The target is a bacterial integron gene cassette protein: MTFSRFFRDYLMVPVLMPAFTACYAVYDVSQEVEPYTYTSYAWAWPHANENTREVIREAMADGKISRWESPVVFRTIMDDVHALMTCPAGNECRDKTIEQTREILQEAMTQ

The starting design is a 65-residue minibinder: NHLSKKERFYLLSFLITLIIVVYHYYLSDEAYFKRAHKRAFKRSDEAYERGASEEEIIKASIIPN

Co-folded model of the target and the binder:
Amino acid sequence: MTFSRFFRDYLMVPVLMPAFTACYAVYDVSQEVEPYTYTSYAWAWPHANENTREVIREAMADGKISRWESPVVFRTIMDDVHALMTCPAGNECRDKTIEQTREILQEAMTQ
Amino acid sequence: NHLSKKERFYLLSFLITLIIVVYHYYLSDEAYFKRAHKRAFKRSDEAYERGASEEEIIKASIIPN
Repeated sequence: MTFSRFFRDYLMVPVLMPAFTACYAVYDVSQEVEPYTYTSYAWAWPHANENTREVIREAMADGKISRWESPVVFRTIMDDVHALMTCPAGNECRDKTIEQTREILQEAMTQ
Repeated sequence: NHLSKKERFYLLSFLITLIIVVYHYYLSDEAYFKRAHKRAFKRSDEAYERGASEEEIIKASIIPN
């Protein structure tokens, strides 16, 4: 009884609300990036210097890039290449699966 | 100031929650990249629907520094 009332009054709403919000944000940034990210990085690879290529390579170390890794890669590309191309309208890259876009980046990284 | 200790605690909690939401969805670099991508997609789609050249469609898809 006393613990239940204390929990409701002092812990449940004011503690659980920000905790749940923080947990959801962590969950969201742990998800894999969108397919357009892989195609954009593949476009950047030929223009990138060796430092930028190493950053991309590290992000791809386990074969996937998570959303929390992508800001570092994006910032590094923008500081080096000063531009990042997304998939243009009418291009077949708009219809590719995430697996296919990973392969596009992996293929670019061999060159 | 008429706010009880309990009400001050709830207001602080709400403020912290709001800061987390604003940062995650609007201020983070990941949120910025997502918005920049959507804008570039829209520009490219509009150029394509206009019948613009392939070169112009590609230029519209570039996110500038």

The site has a helical part and an exposed strand. The binder's first helix lies along target residues D9 to D28, and its second crosses target Y36, P71 and F74 to reach R94. Its third helix meets the target loop around P88 and A89, and its C-terminal segment pairs with the target backbone from H82 to T86. All structures and binding changes described here are computed predictions, not experimental observations. Each trial makes substitutions in the parent, the best binder up to that point.

Trial 1 combines H37F, S44Y and I62M. H37 touches target Y36 and hydrogen-bonds to T86, S44 bonds to the backbone of target A89, and I62 rests on target M85. Predicted affinity is greatly reduced. All three new side chains touch more of the target, but both original hydrogen bonds disappear and binder F33 loses target Y36 and L84. The added bulk may disturb the seating of the second helix.

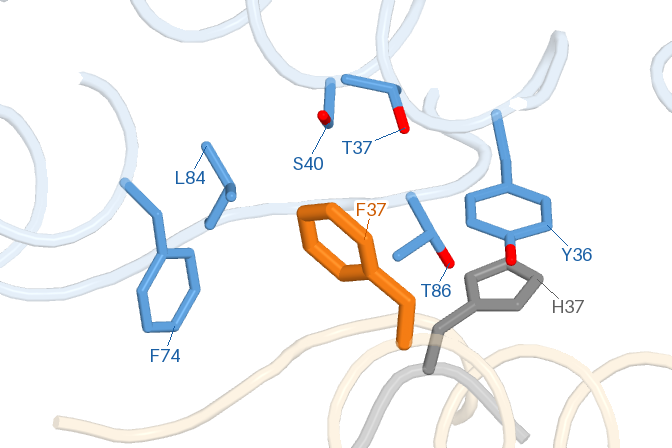
H37F near target Y36, F74, L84 and T86, with the old side chain gray, the new one orange and target residues blue. Throughout, dashed lines are the polar contacts of just the one model drawn; a bond that most other predictions lack is treated as absent in the text.

Trial 2 introduces H24W, I63W and P64L. H24 hydrogen-bonds to target D28, I63 pairs with the backbone of target L84, and P64 grazes target M78 and H82. The set is predicted to be neutral for binding. W24 has no lasting contact, while W63 keeps the pairing and reaches target F74 and M78, and L64 meets target A83. Gains along the strand may offset the lost bond.

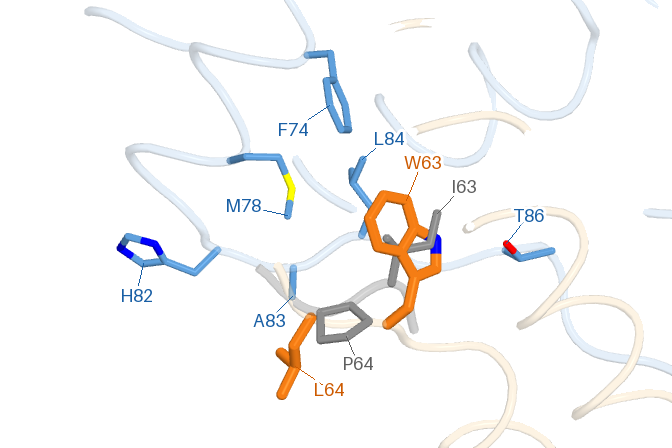
I63W and P64L with target F74, M78, A83 and L84.

Trial 3 tests H24F, D29A and I57S. Besides the H24 bond to target D28, this involves D29, which touches target P71 and forms a salt bridge with R75, and I57, which lies on target A89. The variant is probably a weaker binder than the parent. All three positions largely disengage, and binder Y10 and S13 leave target P14, suggesting that the first helix has shifted.

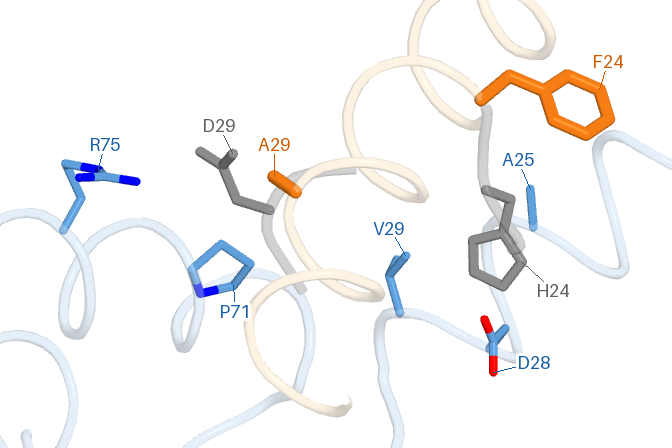
H24F and D29A with target A25, D28, P71 and R75.

Trial 4 pairs F41P with D45T. F41 covers target T86, C87 and R94, and D45 forms a salt bridge with that arginine. The change seems to hurt modelled binding. Both new residues hydrogen-bond to target R94, but the aromatic packing is gone, as is the bond from binder H37 to target T86. Proline in mid-helix probably also strains the backbone.

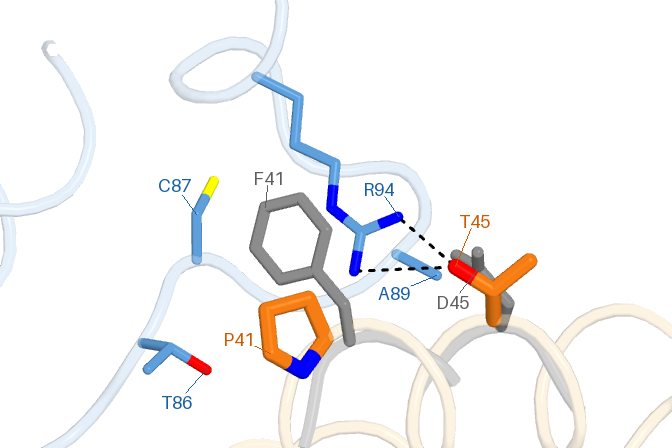
F41P and D45T with target T86, C87 and R94.

Trial 5 makes T17I and H37L. T17 sits against target M17 and T21, and H37 against target Y36 and T86. These substitutions are expected to leave the binder less able to bind. I17 makes no stable contact, L37 retains only target Y36, and the first helix again leaves target P14. Both positions may favor polar side chains, although their effects cannot be separated.

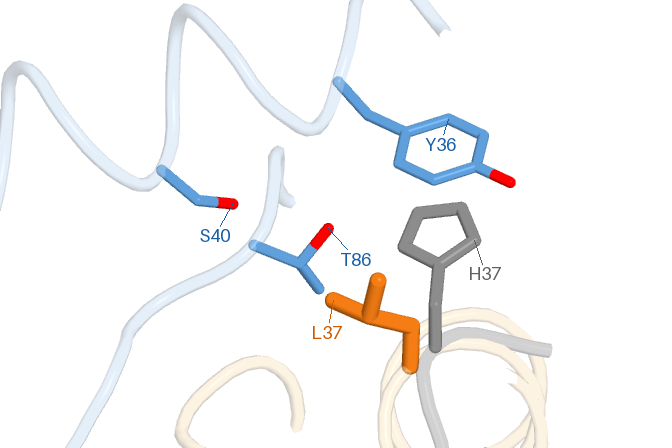
H37L with target Y36, S40 and T86.

Trial 6 combines I20V, at a residue touching target T21 and A22, with Y48R, at one lying over target A89 and G90. Predicted affinity is essentially unchanged. V20 keeps target T21, and R48 hydrogen-bonds to the backbone of target A89. Each appears to preserve enough of its predecessor's role.

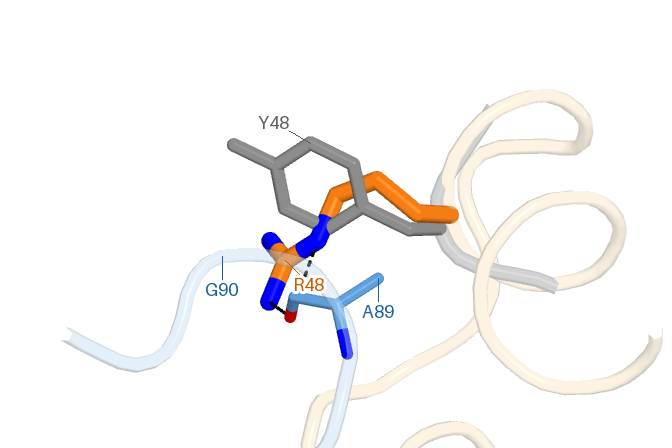
Y48R with target A89 and G90.

Trial 7 introduces Y10F, Y25W and E30F. Binder Y10 rests on target P14, Y25 brushes target Y24, and E30 lies against target R67. The combination is predicted to be neutral. F10 loses its hold, W25 settles against target Y24, and F30 stays on target R67. The extra aromatic surface brings no evident net benefit.

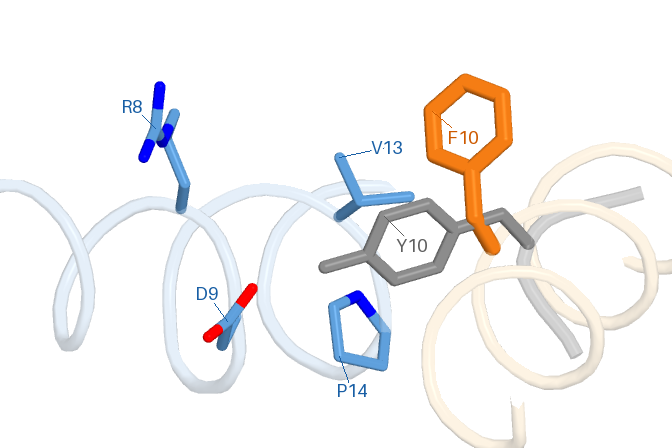
Y10F with target D9, V13 and P14.

Trial 8 tests F33R, K38E and I57V. F33 sits among target Y36, F74 and L84, K38 has no consistent partner, and I57 touches target A89. The variant is probably the stronger binder, and it becomes the parent. R33 stays against target F74 while adding a salt bridge to E34 and hydrogen bonds to T37 and S70, despite the nearby positive charge of target R67. E38 remains free and V57 keeps target A89. Arginine's long stem and charged tip suit this mixed surface, making it the likeliest contributor, though it is not tested alone.

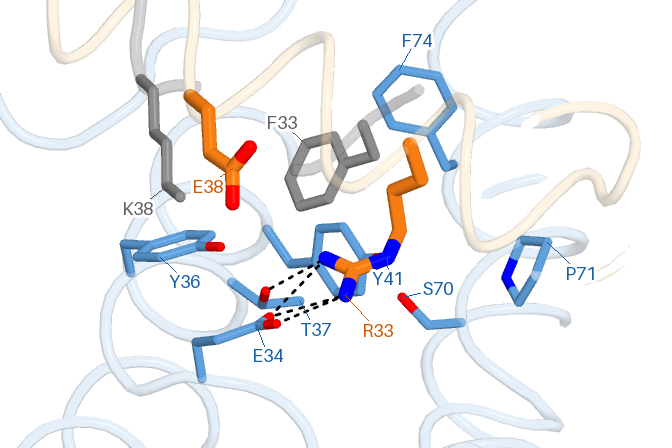
F33R and K38E with target E34, T37, S70 and F74.

Trial 9 makes Y32I, I62W and N65V in the new parent. Y32 touches target F74, I62 touches target M85, and N65 hydrogen-bonds to target M78 and H82. The changes seem to hurt predicted binding. W62 spreads onto target W43, A83 and L84, but I32 disengages and V65 keeps only packing contacts. Losing the terminal hydrogen bonds and the ring beside target F74 may outweigh the added surface.

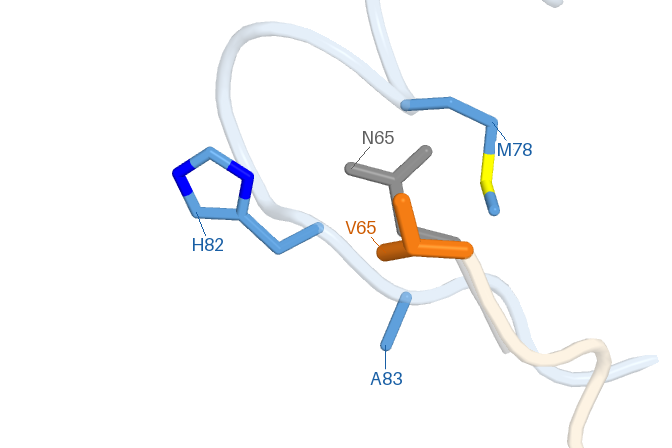
N65V with target M78, H82 and A83.

Trial 10 pairs I63Y with P64N. I63 now contacts target F74 as well as pairing with L84, while P64 is barely engaged. The binder is expected to become much less able to bind. Y63 keeps the pairing but loses target F74, and N64 adds little. Size alone is an unlikely explanation, since tryptophan was tolerated at 63. A polar hydroxyl or a looser backbone may matter, but the contacts do not account for so large a drop.

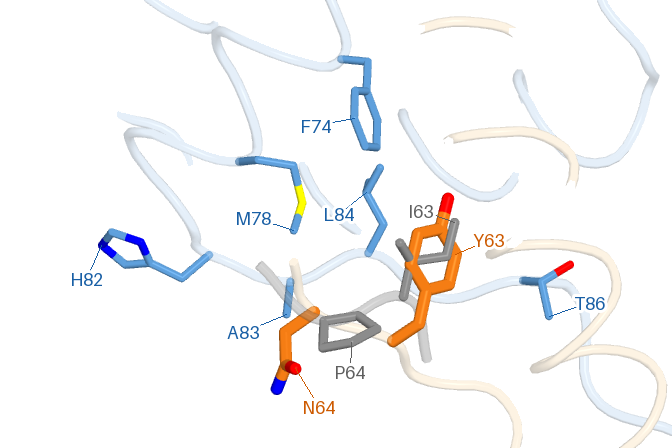
I63Y and P64N with target F74, M78, H82 and L84.

Trial 11 combines E30Y, S44D and N65D. E30 lies between target E34 and R67, S44 bonds to target A89, and N65 to target M78 and H82. Predicted affinity is reduced. Y30 hydrogen-bonds to target E34 and D44 forms a salt bridge with target R94, while D65 loses the bond to target M78. Binder I58 also leaves target P88 and S61 loses a bond to target T86, so the new pairings may come at the expense of fit around the loop.

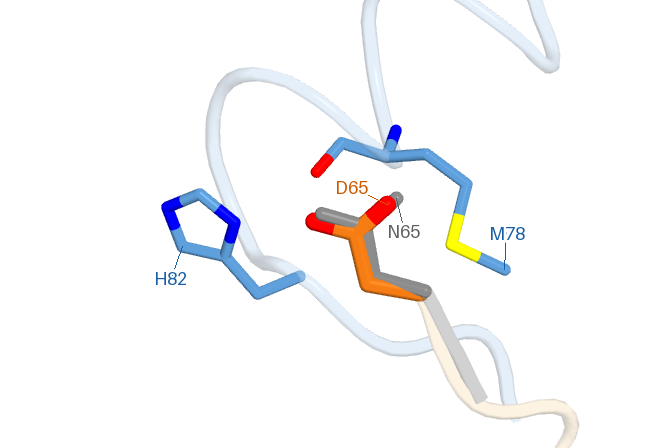
N65D with target M78 and H82.

Trial 12 introduces K6M, I62V and N65S. K6 forms a salt bridge with target D9, I62 touches target M85, and N65 holds target M78 and H82. The set is predicted to be neutral. M6 disengages, V62 stays on target M85, and S65 preserves the backbone pairing with target H82. Neither the salt bridge nor the asparagine side chain appears essential.

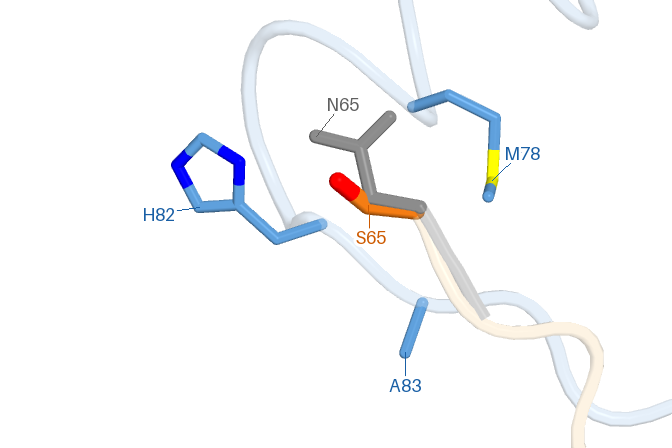
N65S with target M78, H82 and A83.

Trial 13 tests K6E, I20T and R33Q. K6 pairs with target D9, I20 touches target T21 and A22, and R33 links target E34, T37 and S70. The variant is probably weaker than the parent. E6 loses its salt bridge and T20 keeps only target T21, but similar losses were tolerated earlier. Suspicion therefore falls on Q33, which retains target S70 and F74 without E34 or T37, although an acid near target D9 could also contribute.

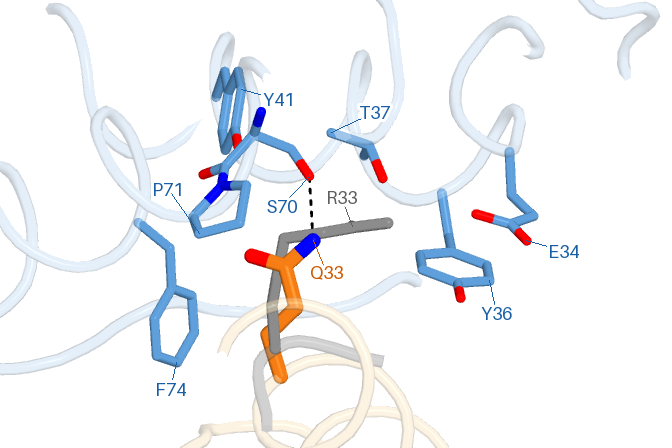
R33Q with target E34, T37, S70 and F74.

Trial 14 makes R33E, S61F and I63V. R33 pairs with target E34, while S61 and I63 form backbone hydrogen bonds with target T86 and L84, respectively. The changes seem to hurt predicted binding severely. E33 loses the salt bridge, and the strand slips by two residues: F61 now pairs with target L84 and V63 with target H82. Phenylalanine may not fit where serine tucked against the target loop, and the charge reversal at 33 probably adds to the cost.

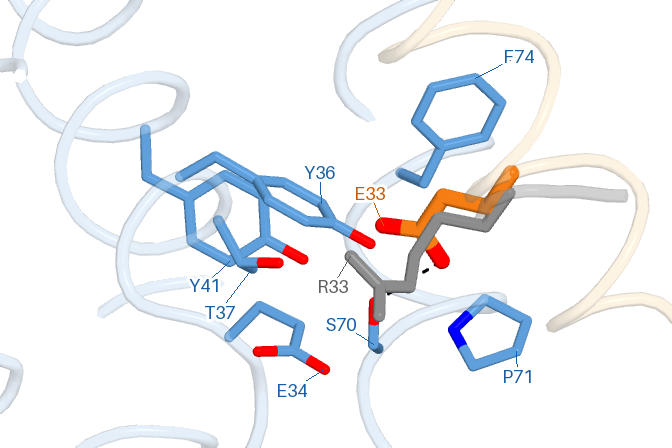
R33E with target E34, T37, S70 and F74.

Trial 15 combines Y10E, A40E and I58L. Binder Y10 contacts target D9 and P14, A40 grazes target T86, and I58 rests on target P88. The variant is expected to be far less able to bind. E10 makes no lasting contact, E40 gains nothing, L58 moves to target M85, and binder K6 loses target D9. Since phenylalanine was tolerated at 10, charge near target D9 is a more plausible problem than the lost contacts, though the other substitutions may share responsibility.

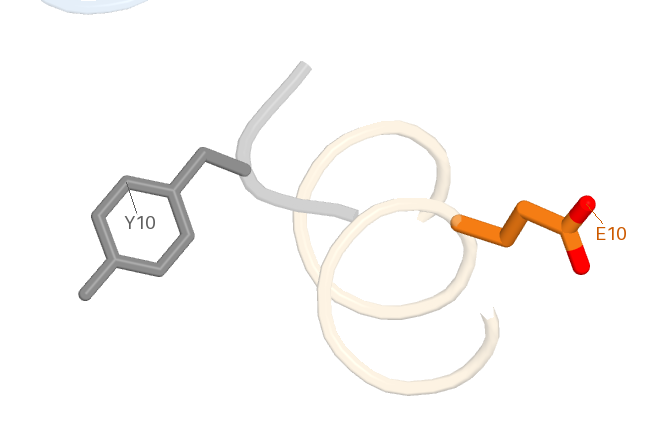
Y10E, with the old binder laid onto the new pose and no target residue close enough to be drawn.

Trial 16 introduces K6W, H24L and I62F. K6 and H24 bond to target D9 and D28, respectively, and I62 touches target M85. Predicted affinity is about the same. W6 and L24 disengage and the first helix shifts its contacts, while F62 adds target W43. That helix appears able to give up these polar contacts, perhaps with compensation from the new ring.

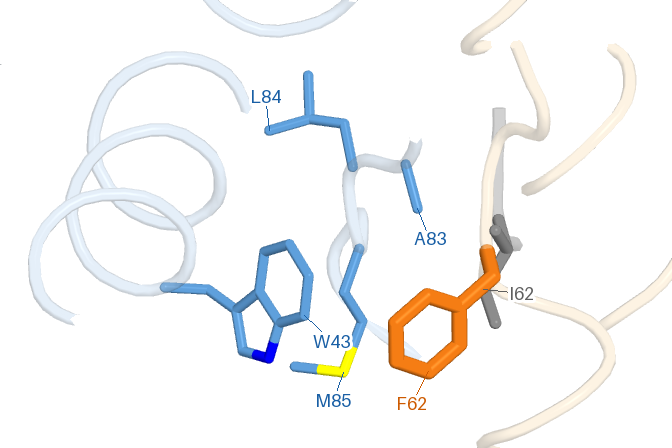
I62F with target W43 and M85.

Trial 17 tests V21M, F41W and N65E. V21 brushes target T21, F41 spans target Y36, T86, C87 and R94, and N65 holds target M78 and H82. The substitutions are predicted to be neutral. M21 stays peripheral, W41 retains target Y36 and R94, and E65 keeps its bonds to target H82 despite approaching the acidic D79. Another aromatic residue apparently serves at 41.

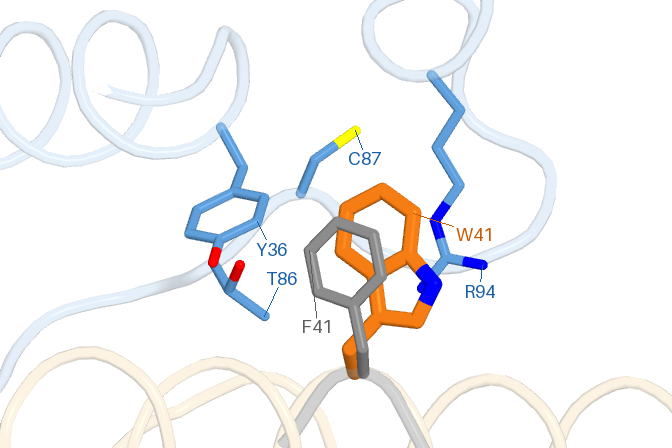
F41W with target Y36, T86, C87 and R94.

Trial 18 makes K6R, S44T and D45K. K6 and D45 form salt bridges with target D9 and R94, respectively, and S44 bonds to target A89. The variant probably binds as well as the parent. R6 and T44 preserve those roles, whereas K45 loses target R94. That salt bridge thus looks dispensable, which points to proline as the likelier problem in trial 4.

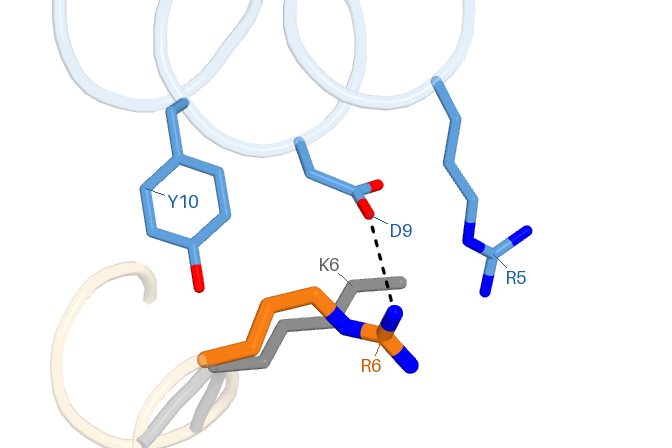
K6R with target R5, D9 and Y10.

Trial 19 pairs T17H with D29P. T17 touches target T21, and D29 contacts target P71 and R75. The change seems to help predicted binding, and both substitutions are kept. H17 hydrogen-bonds to target T21 and packs against M17 and P18, offering a polar group that isoleucine lacked. P29 gives up the salt bridge but stays on target P71, and may stabilize the start of the second helix. Binder H37 also trades its bond to target T86 for one to S40. The two substitutions' contributions remain unresolved.

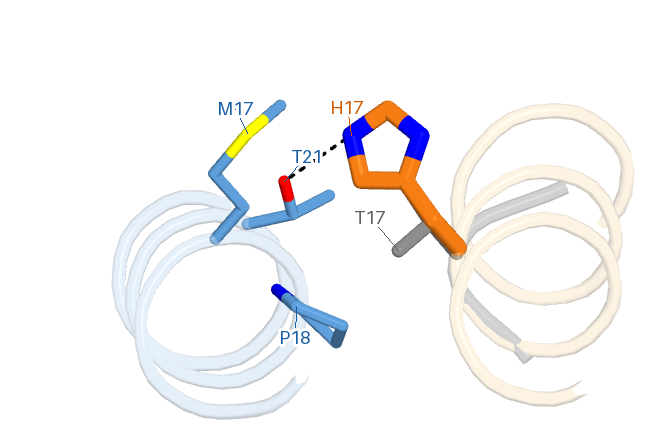
T17H with target M17, P18 and T21.

The best design overall carries T17H, D29P, F33R, K38E and I57V, and is predicted to bind far better than the start, with a confidently modelled interface: NHLSKKERFYLLSFLIHLIIVVYHYYLSPEAYRKRAHERAFKRSDEAYERGASEEEVIKASIIPN

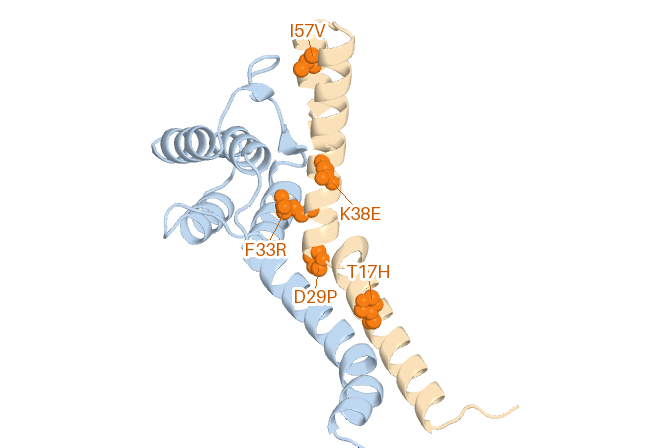
The final complex, with the target pale blue, the binder pale orange and side chains that differ from the start shown as orange spheres.

Although no substitution is tested alone, the predictions favor a binder whose second helix combines packing with hydrogen bonding. This means arginine at 33, reaching target E34 across F74, histidine at 37, and aromatic residues at 32 and 41. They also favor histidine at 17 against target T21, together with proline at 29 against target P71. Along the strand, they favor serine at 61, a hydrophobic residue such as isoleucine at 63 and a polar residue at 65, keeping the backbone in register with target T86, L84 and H82. Binder positions 6, 24, 45 and 62 appear more permissive.

The features to avoid are those found in variants predicted to bind less well: acids at binder positions 6, 10 or 33, nonpolar replacements at 17 or 37, proline at 41, anything but a small neutral residue at 44, and bulk at 61.